# Antibody substitutions against Coenzyme PQQ synthesis D

The target is Coenzyme PQQ synthesis D from Thermoanaerobacteraceae.

Target sequence: MAKKNNNFMLYVPIHSKKLMWEENDNIVKLLFRHDKIVERLVRLFIKRPKITTIELDEIGSTVWKLIDGKRTVYDIGIKLKEVYGDKAEPTYDRLNKYLRYLHQNGWIRWRIQ

Starting antibody Fv, numbered sequentially along each chain: VH: QVQLVQSGAEVKKPGASVKVSCKGSGYTFTDYDMHWVRQAPGQRLEWIGEIQPVTGSTKYNQKFKGRVTLTVDISASTAYMELSSLRSEDTAVYYCARDIPKGDPVALDIWGQGTLVTVSS VL: DVVMTQSPLSLPVTPGEPASISCRSSQSLFDLDGYNYLNWYLQKPGQSPQLLIYGASNRFSGVPDRFSGSGSGTDFTLKISRVEAEDVGVYYCMQLWFEPDTFGQGTKVEIK

Co-folded model of the target and the binder:
């Protein structure tokens, strides 16, 4: 049985291994390749692969860059408060929702510390 | 038939650069990520980095920071690894290996034949 | 870097008998969703590595069922139920949870 800590604040996020991303001007873009059959047939005629990108906003990009497989959710929240002050409030409510969203999409995993 | 065919052996002097090619055939090149791994004589395998051909995105082992560059030429279905500022400890067989397209975790299913790079003065 | 430690480093075997190779990770490779980020490879003499097991226990396509992987977290085992002559070579475990990805020292399996 997997032992889940009932305190989400102690979870340690890590980026999914197969996910690629890039940073420009402190903004993170997540990069995905299309793999639908119809879109593959279109690419055959055009010769360029299609890429789906998702651009994270400023605070979301900062969180993404703080995900290093070592920081807990609590540690990330402390860093957000240091960088953004009141702009980050309510810090943990927003952070927890965001990290669960990233995990639900398969973009991060949870490490056991 | 799925194949990764690498360029031939190279002999280099310290301080030089080497660029190893890896041509994929028998599959859709952009559907698979490409990894590079090396093996020095008598040593364990060592991961160098990876590149996603469709996006051009790379990840590097920090040990090689600033010395390795991974690129692709999609039209030629070819991946390249360039290693600069060569040292004698860079003498190794260099492998390309593709990653399966779906699922977790990473699994390197097809490997190139290897390219011996010898660095000696 | 995560250190992967294999045991034994040399394993002479008699054909038809079982073999067992241990791999220990300096960090847990288990995620909370139940995956173990551990692969096994075989490098036969004069050949490139070939994938045997992924995710600690999943046999790759075409790999004989005499190969099995088990373990979780930090301790992993590759077993060969009945060693055949074609199984000689160096076996490597590889962790893929932490960057950089790292390999064990290798276990050389040979016929005695």
């Amino acid at each position: 049985m997997a032992k889940k800590n009932n305190n989400f604040m102690l979870y340690v996020p890590i980026h999914s291994k197969k996910l690629m991303w890039e940073e420009n001007d402190n903004i993170v873009k997540l990069l995905f390749r299309h793999d639908k059959i119809v879109e593959r047939l279109v690419r055959l005629f055009i010769k360029r692969p299609k890429i789906t990108t998702i651009e994270l906003d400023e605070i979301g990009s900062t969180v993404w860059k703080l995900i290093d497989g070592k920081r807990t959710v609590y540690d990330i929240g402390i860093k957000l408060k240091e960088v953004y002050g009141d702009k980050a409030e309510p810090t943990y409510d927003r952070l927890n929702k965001y990290l669960r969203y990233l995990h639900q999409n398969g973009w991060i995993r949870w490490r056991i510390q | 038939q799925v194949q990764l065919v690498q360029s031939g052996a190279e002999v280099k002097k310290p301080g030089a650069s080497v660029k190893v090619s890896c041509k994929g055939s028998g599959y859709t090149f952009t559907d698979y990520d490409m990894h590079w791994v090396r093996q020095a004589p008598g040593q364990r395998l060592e991961w160098i980095g990876e590149i996603q051909p469709v996006t051009g995105s790379t990840k590097y082992n920090q040990k090689f920071k600033g010395r390795v560059t991974l690129t692709v030429d999609i039209s030629a279905s070819t991946a390249y690894m360039e290693l600069s500022s060569l040292r004698s400890e860079d003498t190794a067989v260099y492998y390309c290996a593709r990653d399966i397209p779906k699922g977790d975790p990473v699994a390197l299913d097809i490997w190139g034949q290897g390219t011996l790079v010898t660095v000696s003065s | 870097d995560v250190v992967m430690t294999q045991s034994p480093l040399s394993l002479p075997v008699t054909p038809g008998e079982p073999a067992s190779i241990s791999c220990r990770s300096s960090q847990s490779l288990f995620d909370l969703d139940g995956y173990n980020y551990l692969n096994w490879y075989l490098q036969k003499p004069g050949q490139s590595p070939q994938l045997l097991i992924y995710g600690a226990s999943n046999r790759f396509s075409g790999v004989p069922d005499r190969f099995s992987g088990s373990g979780s977290g930090t301790d992993f085992t590759l077993k060969i139920s009945r060693v055949e002559a074609e199984d000689v070579g160096v076996y490597y475990c590889m962790q893929l949870w932490f960057e950089p990805d790292t390999f064990g020292q290798g276990t050389k399996v040979e016929i005695k």

All structures and binding changes described here are computed predictions, not experimental observations.

## 1. Light D31W

What happens when a CDR-L1 aspartate becomes tryptophan?

Prediction: Light D31W is predicted to destabilize the complex greatly. Light D31 forms a salt bridge with target R109, whereas the variant cannot be placed reliably on the target. Lost charge and added bulk are both plausible causes. The starting design remains the reference, the best so far.

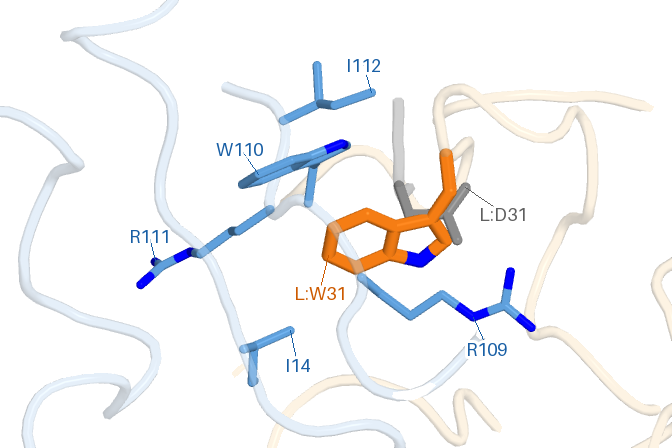
Light D31W near target R109 and W110, with the old side chain gray, the new one orange and target residues blue. These views use one predicted model apiece and draw its polar contacts as dashes; the description keeps to bonds found in a majority of the models.

## 2. Heavy S57K

How does a long, charged lysine fare in place of a CDR-H2 serine?

Prediction: Heavy S57K is computed to be strongly favorable and becomes the reference. The serine rests against target M20, while the lysine lies against target W21, probably thanks to its longer reach. Its neighbors rearrange too: heavy V54 moves from target R33 to M20, heavy T30 and Q52 gain hydrogen bonds, and heavy E50 and T55 give up some packing. The benefit may come from this broader resettling.

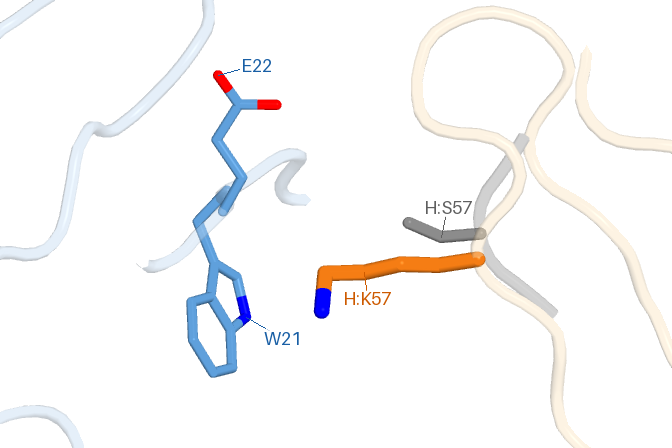
Heavy S57K near target W21 and E22, with the old binder laid onto the new pose.

## 3. Heavy D99S / light L32G

What if one side chain shrinks in each chain?

Prediction: The predicted effect is strongly negative, and the reference stays. Heavy D99 pairs with the charge of target K18. Light L32 nestles against target K4, Y11, W110 and I112, and shares a backbone hydrogen bond with W110. The variant has no dependable bound model. Serine lacks the charge and glycine the packing surface, so either could be responsible.

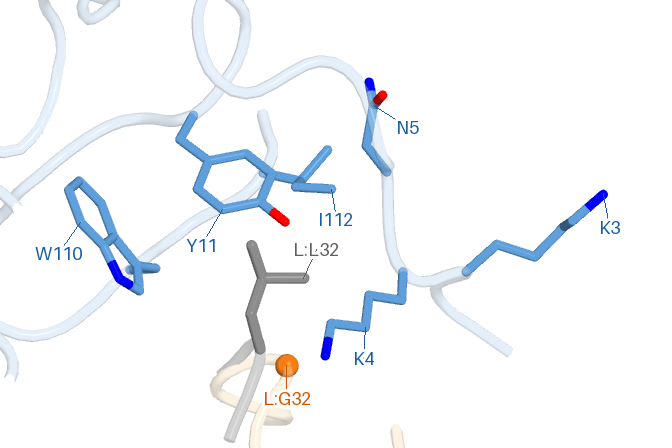
Light L32G, overlaid on the reference pose, near target Y11, W110 and I112.

## 4. Heavy D104G / light W97P

What do glycine in CDR-H3 and proline in CDR-L3 bring?

Prediction: Together they are computed to be highly unfavorable. Heavy D104 only grazes target K17 and R109, but light W97 lies against target I14 and R111 and hydrogen-bonds through its backbone to K17 and R111. Proline removes both the large ring and the backbone NH, making it a likely culprit, though the variant's placement is too uncertain to confirm this.

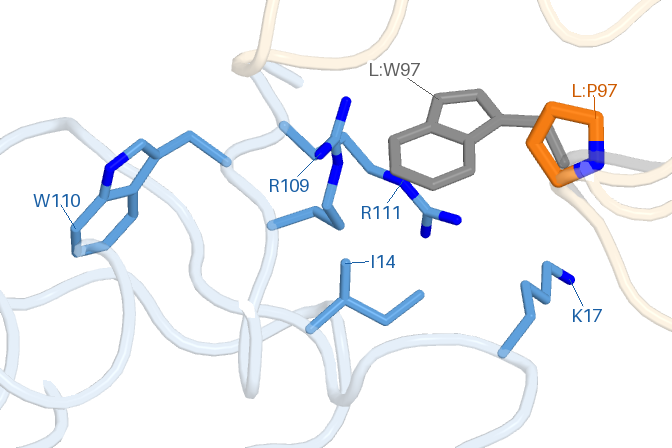
Light W97P, overlaid on the reference pose, near target I14, K17 and R111.

## 5. Heavy P105G / light Y37R

Suppose a proline becomes glycine and a tyrosine becomes arginine: which way does binding move?

Prediction: The pair is predicted to destabilize the complex severely. Heavy P105 brushes target K18, and light Y37 hydrogen-bonds to target R109. No trustworthy arrangement emerges for the variant. The new arginine might repel R109, and glycine might loosen CDR-H3.

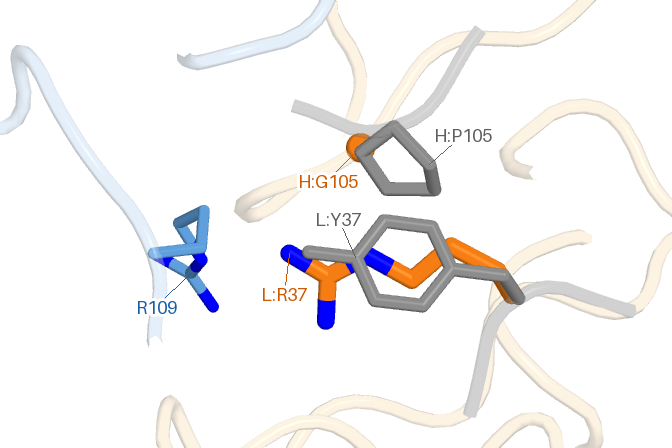
Heavy P105G / light Y37R, overlaid on the reference pose, with target R109.

## 6. Light D33N/L96W

What follows from neutralizing an acid while enlarging a leucine?

Prediction: The computed effect is strongly negative. Light D33 hydrogen-bonds to target H103 and forms a salt bridge with R109, while the light L96 backbone bonds to target K17. Asparagine cannot keep the salt bridge and tryptophan may crowd its surroundings, but without a reliable model these remain guesses.

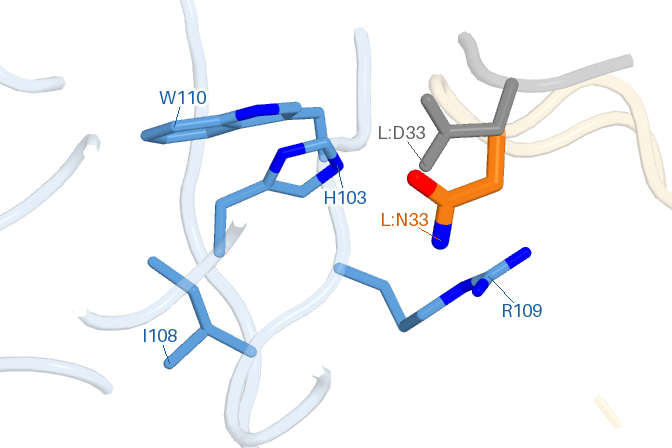
Light D33N, overlaid on the reference pose, near target H103 and R109.

## 7. Heavy T30Y/D33R

How does CDR-H1 respond to an aromatic ring and a charge reversal?

Prediction: This variant is computed to be unfavorable. In the reference, both positions hold target R33, heavy T30 through its backbone and heavy D33 by a salt bridge. The tyrosine instead meets target P49, and the arginine bonds to the backbone of target K17. The salt bridge from heavy D99 to target K18 also disappears. Positive charge probably sits poorly among these basic residues.

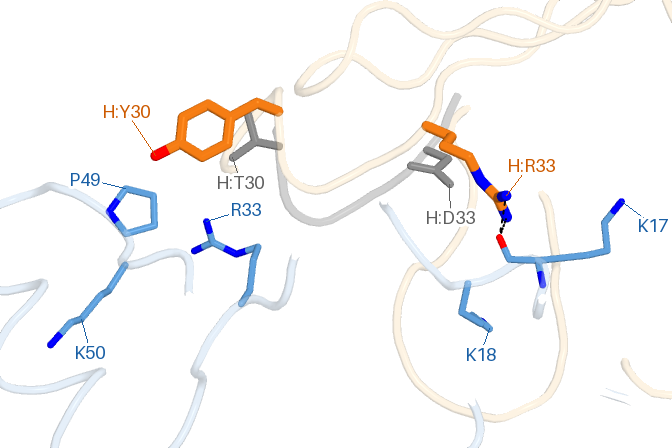
Heavy T30Y/D33R near target K17, K18, R33 and P49.

## 8. Heavy I100Q / light L32M

What if two branched hydrophobic residues give way to more flexible ones?

Prediction: These substitutions are predicted to destabilize the complex greatly. Heavy Q100 keeps the backbone hydrogen bond to target K18. Light M32 keeps the contacts with target Y11, W110 and I112, losing only K4. So small a change in contacts does not explain so large an effect.

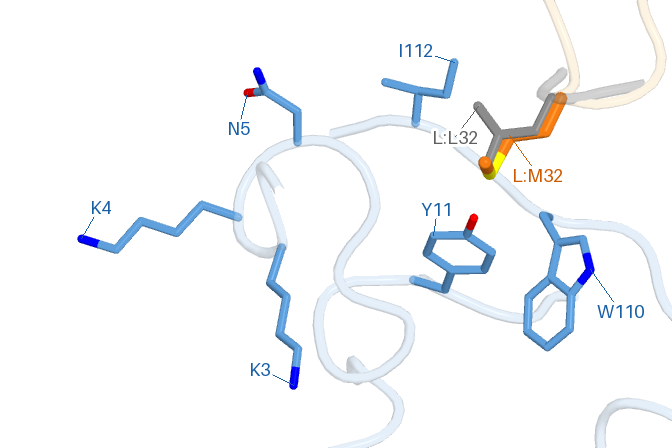
Light L32M near target K4, Y11, W110 and I112.

## 9. Light F30Q/L96D

How do polar side chains fare at two hydrophobic light-chain positions?

Prediction: Light F30Q/L96D is predicted to stabilize the complex and joins heavy S57K in the reference. Light Q30 still touches target A2 and adds a hydrogen bond to its backbone. Light D96 retains the backbone bond to target K17 and now also lies against that lysine, where negative charge should be welcome. Heavy D104 gains a salt bridge with target R109. Neither substitution can be credited separately.

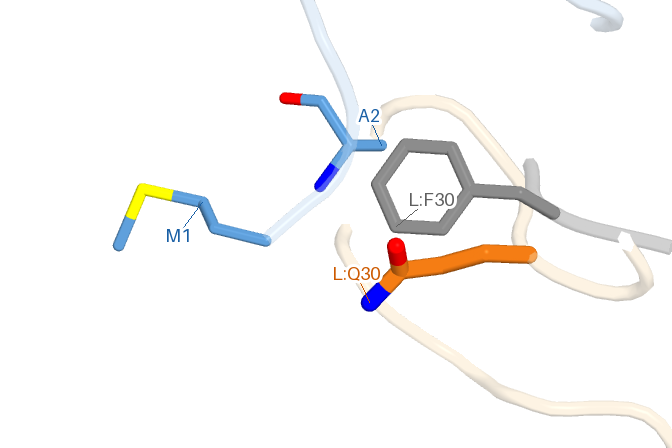
Light F30Q near target M1 and A2.

## 10. Heavy D33F

What does phenylalanine do in place of this CDR-H1 aspartate?

Prediction: The predicted effect of heavy D33F is negative, so the reference is unchanged. The aspartate by now makes only marginal contact with target K18 and R33, and the ring settles against K18 and M20. However, heavy T30 and Q52 lose hydrogen bonds to target R33 and L19, and heavy T55 leaves M20. These losses may outweigh the new packing.

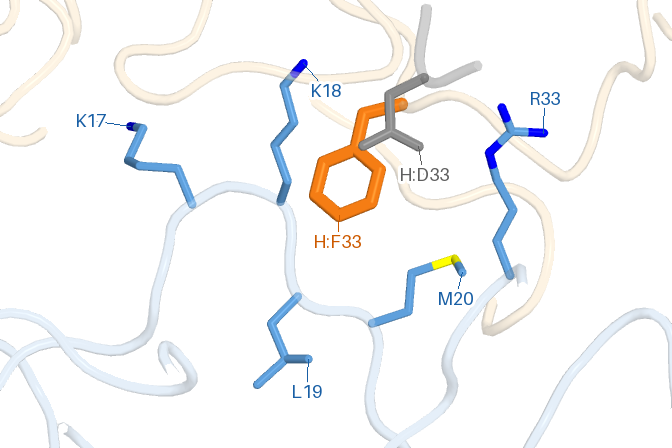
Heavy D33F near target K18, M20 and R33.

## 11. Heavy V54I

Does one more carbon in CDR-H2 matter?

Prediction: Heavy V54I is computed to be essentially neutral and is not kept. Isoleucine preserves the contact with target M20 and also reaches R33, while heavy D104 loses packing against target R109. An added contact need not be a net gain.

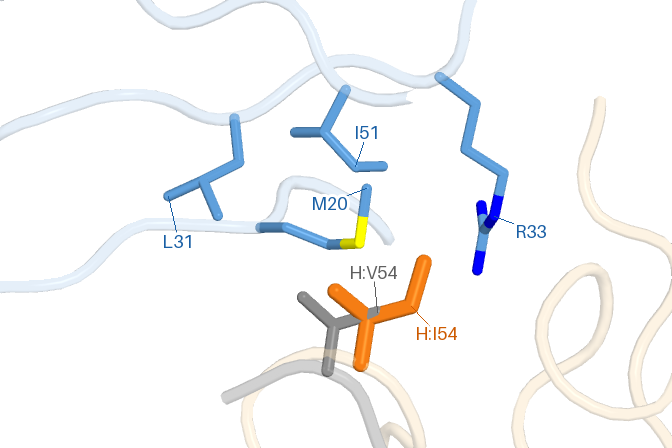
Heavy V54I near target M20, L31, R33 and I51.

## 12. Heavy I100F / light D31E

What about an aromatic residue in CDR-H3 with a longer acid in CDR-L1?

Prediction: The combination is computed to be unfavorable. Light D31 now only skims the target, whereas E31 forms a salt bridge with target R109. Heavy F100 keeps the backbone bond to target K18, but heavy K102 loses its own, and heavy D104 trades packing on R109 for contacts with target S16 and K17. The CDR-H3 rearrangement may cost more than the salt bridge returns.

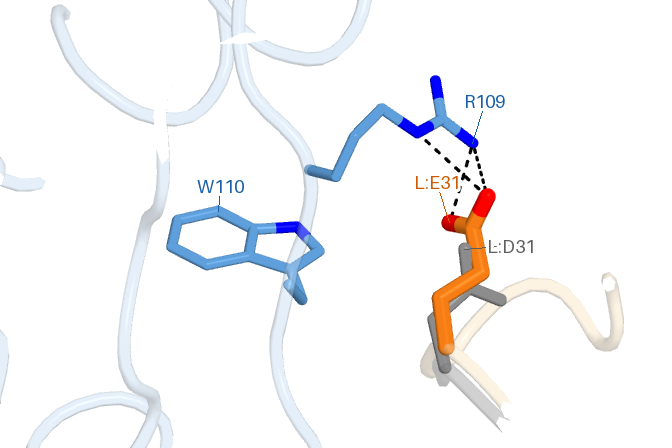
Light D31E near target R109 and W110.

## 13. Light Q30M/D33N

What happens when CDR-L1 becomes less polar at two positions?

Prediction: Light Q30M/D33N is predicted to destabilize the complex sharply. Methionine gives up the glutamine's hold on target A2 and scarcely reaches I112. Asparagine loses the hydrogen bond to target H103. Both variants containing light D33N fare very poorly, which suggests the aspartate matters, although it is never changed alone.

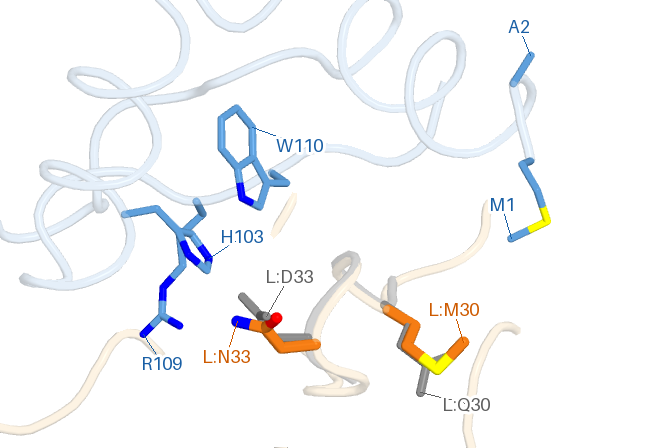
Light Q30M/D33N near target A2, H103 and R109.

## 14. Heavy D33F/P105F

What if heavy D33F comes with a second phenylalanine, in CDR-H3?

Prediction: The predicted effect is positive, and both substitutions enter the reference. Heavy F33 again replaces faint contacts with packing on target K18 and M20, and heavy F105 keeps the proline's backbone bond to K18. Heavy K57 gains a hydrogen bond to the target W21 backbone, and heavy D104 adds contacts with target S16 and K17, while heavy Q52 and K102 lose contacts.

Heavy D33F alone is unfavorable against the same reference, so adding P105F makes the difference, perhaps by reshaping CDR-H3. Whether P105F would help by itself is untested.

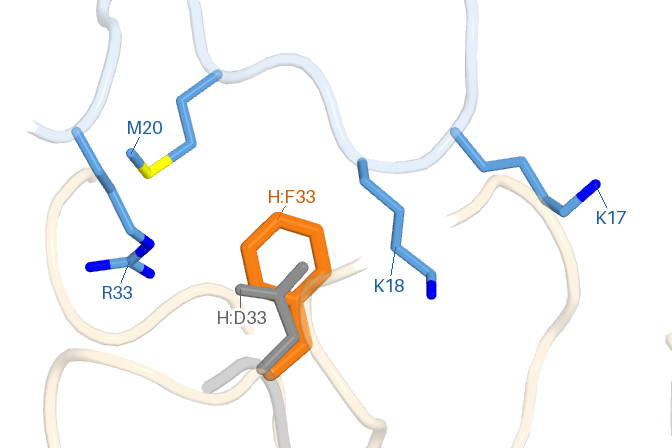
Heavy D33F near target K17, K18, M20 and R33.

## 15. Heavy D104S / light L32V

How does the complex take two modest trims?

Prediction: The pair is computed to be strongly unfavorable. Heavy D104 engages target S16, K17 and K18 and forms a salt bridge with R109, whereas serine merely brushes K18. The salt bridge to target K17 also passes from light D96 to light D101. Light V32 preserves the leucine's contacts, so the lost aspartate network is the likelier cause.

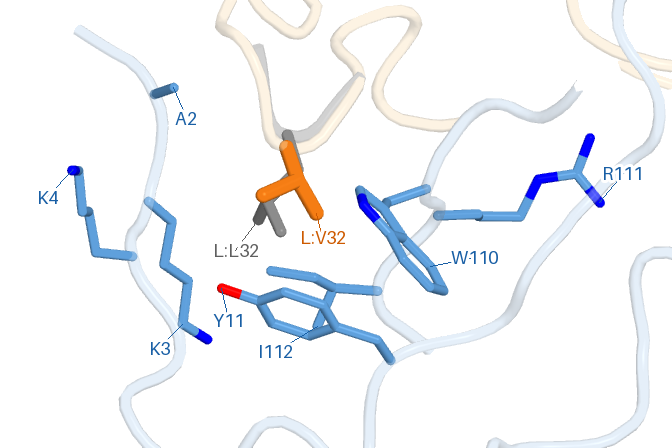
Light L32V near target Y11, W110 and I112.

## What does this target want from a binder?

The best design is variant 14, carrying heavy D33F/S57K/P105F and light F30Q/L96D. It is predicted to form a far more stable complex than the starting design.

Final sequence: VH: QVQLVQSGAEVKKPGASVKVSCKGSGYTFTDYFMHWVRQAPGQRLEWIGEIQPVTGKTKYNQKFKGRVTLTVDISASTAYMELSSLRSEDTAVYYCARDIPKGDFVALDIWGQGTLVTVSS VL: DVVMTQSPLSLPVTPGEPASISCRSSQSLQDLDGYNYLNWYLQKPGQSPQLLIYGASNRFSGVPDRFSGSGSGTDFTLKISRVEAEDVGVYYCMQDWFEPDTFGQGTKVEIK

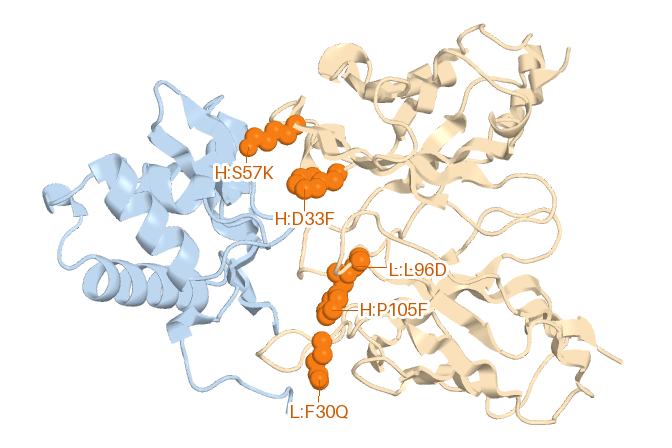
The whole final complex, with the target pale blue, the binder pale orange and side chains that differ from the start as orange spheres.

The predictions favor acids facing the target's basic residues: light D96 at K17, heavy D99 at K18 and heavy D104 at R109. They also favor keeping light D31, along with the hydrogen bonds from light D33 to target H103 and from light Y37 to R109.

Hydrophobic side chains carry much of the remaining modelled interface: light L32 against target Y11, W110 and I112, light W97 and F98 around target R111, and valine or isoleucine at heavy position 54 against M20. Lysine at heavy position 57, reaching target W21, gives the clearest predicted gain from a single substitution. Heavy F33 is favored in the company of F105, but not alone.

The predictions disfavor tryptophan at light position 31, and variants that put arginine near the target's basic residues, neutralize heavy D99, heavy D104 or light D33, or replace light L32, light W97 or heavy I100. Most of these warnings rest on paired substitutions, so they apply more firmly to the combinations than to any one residue.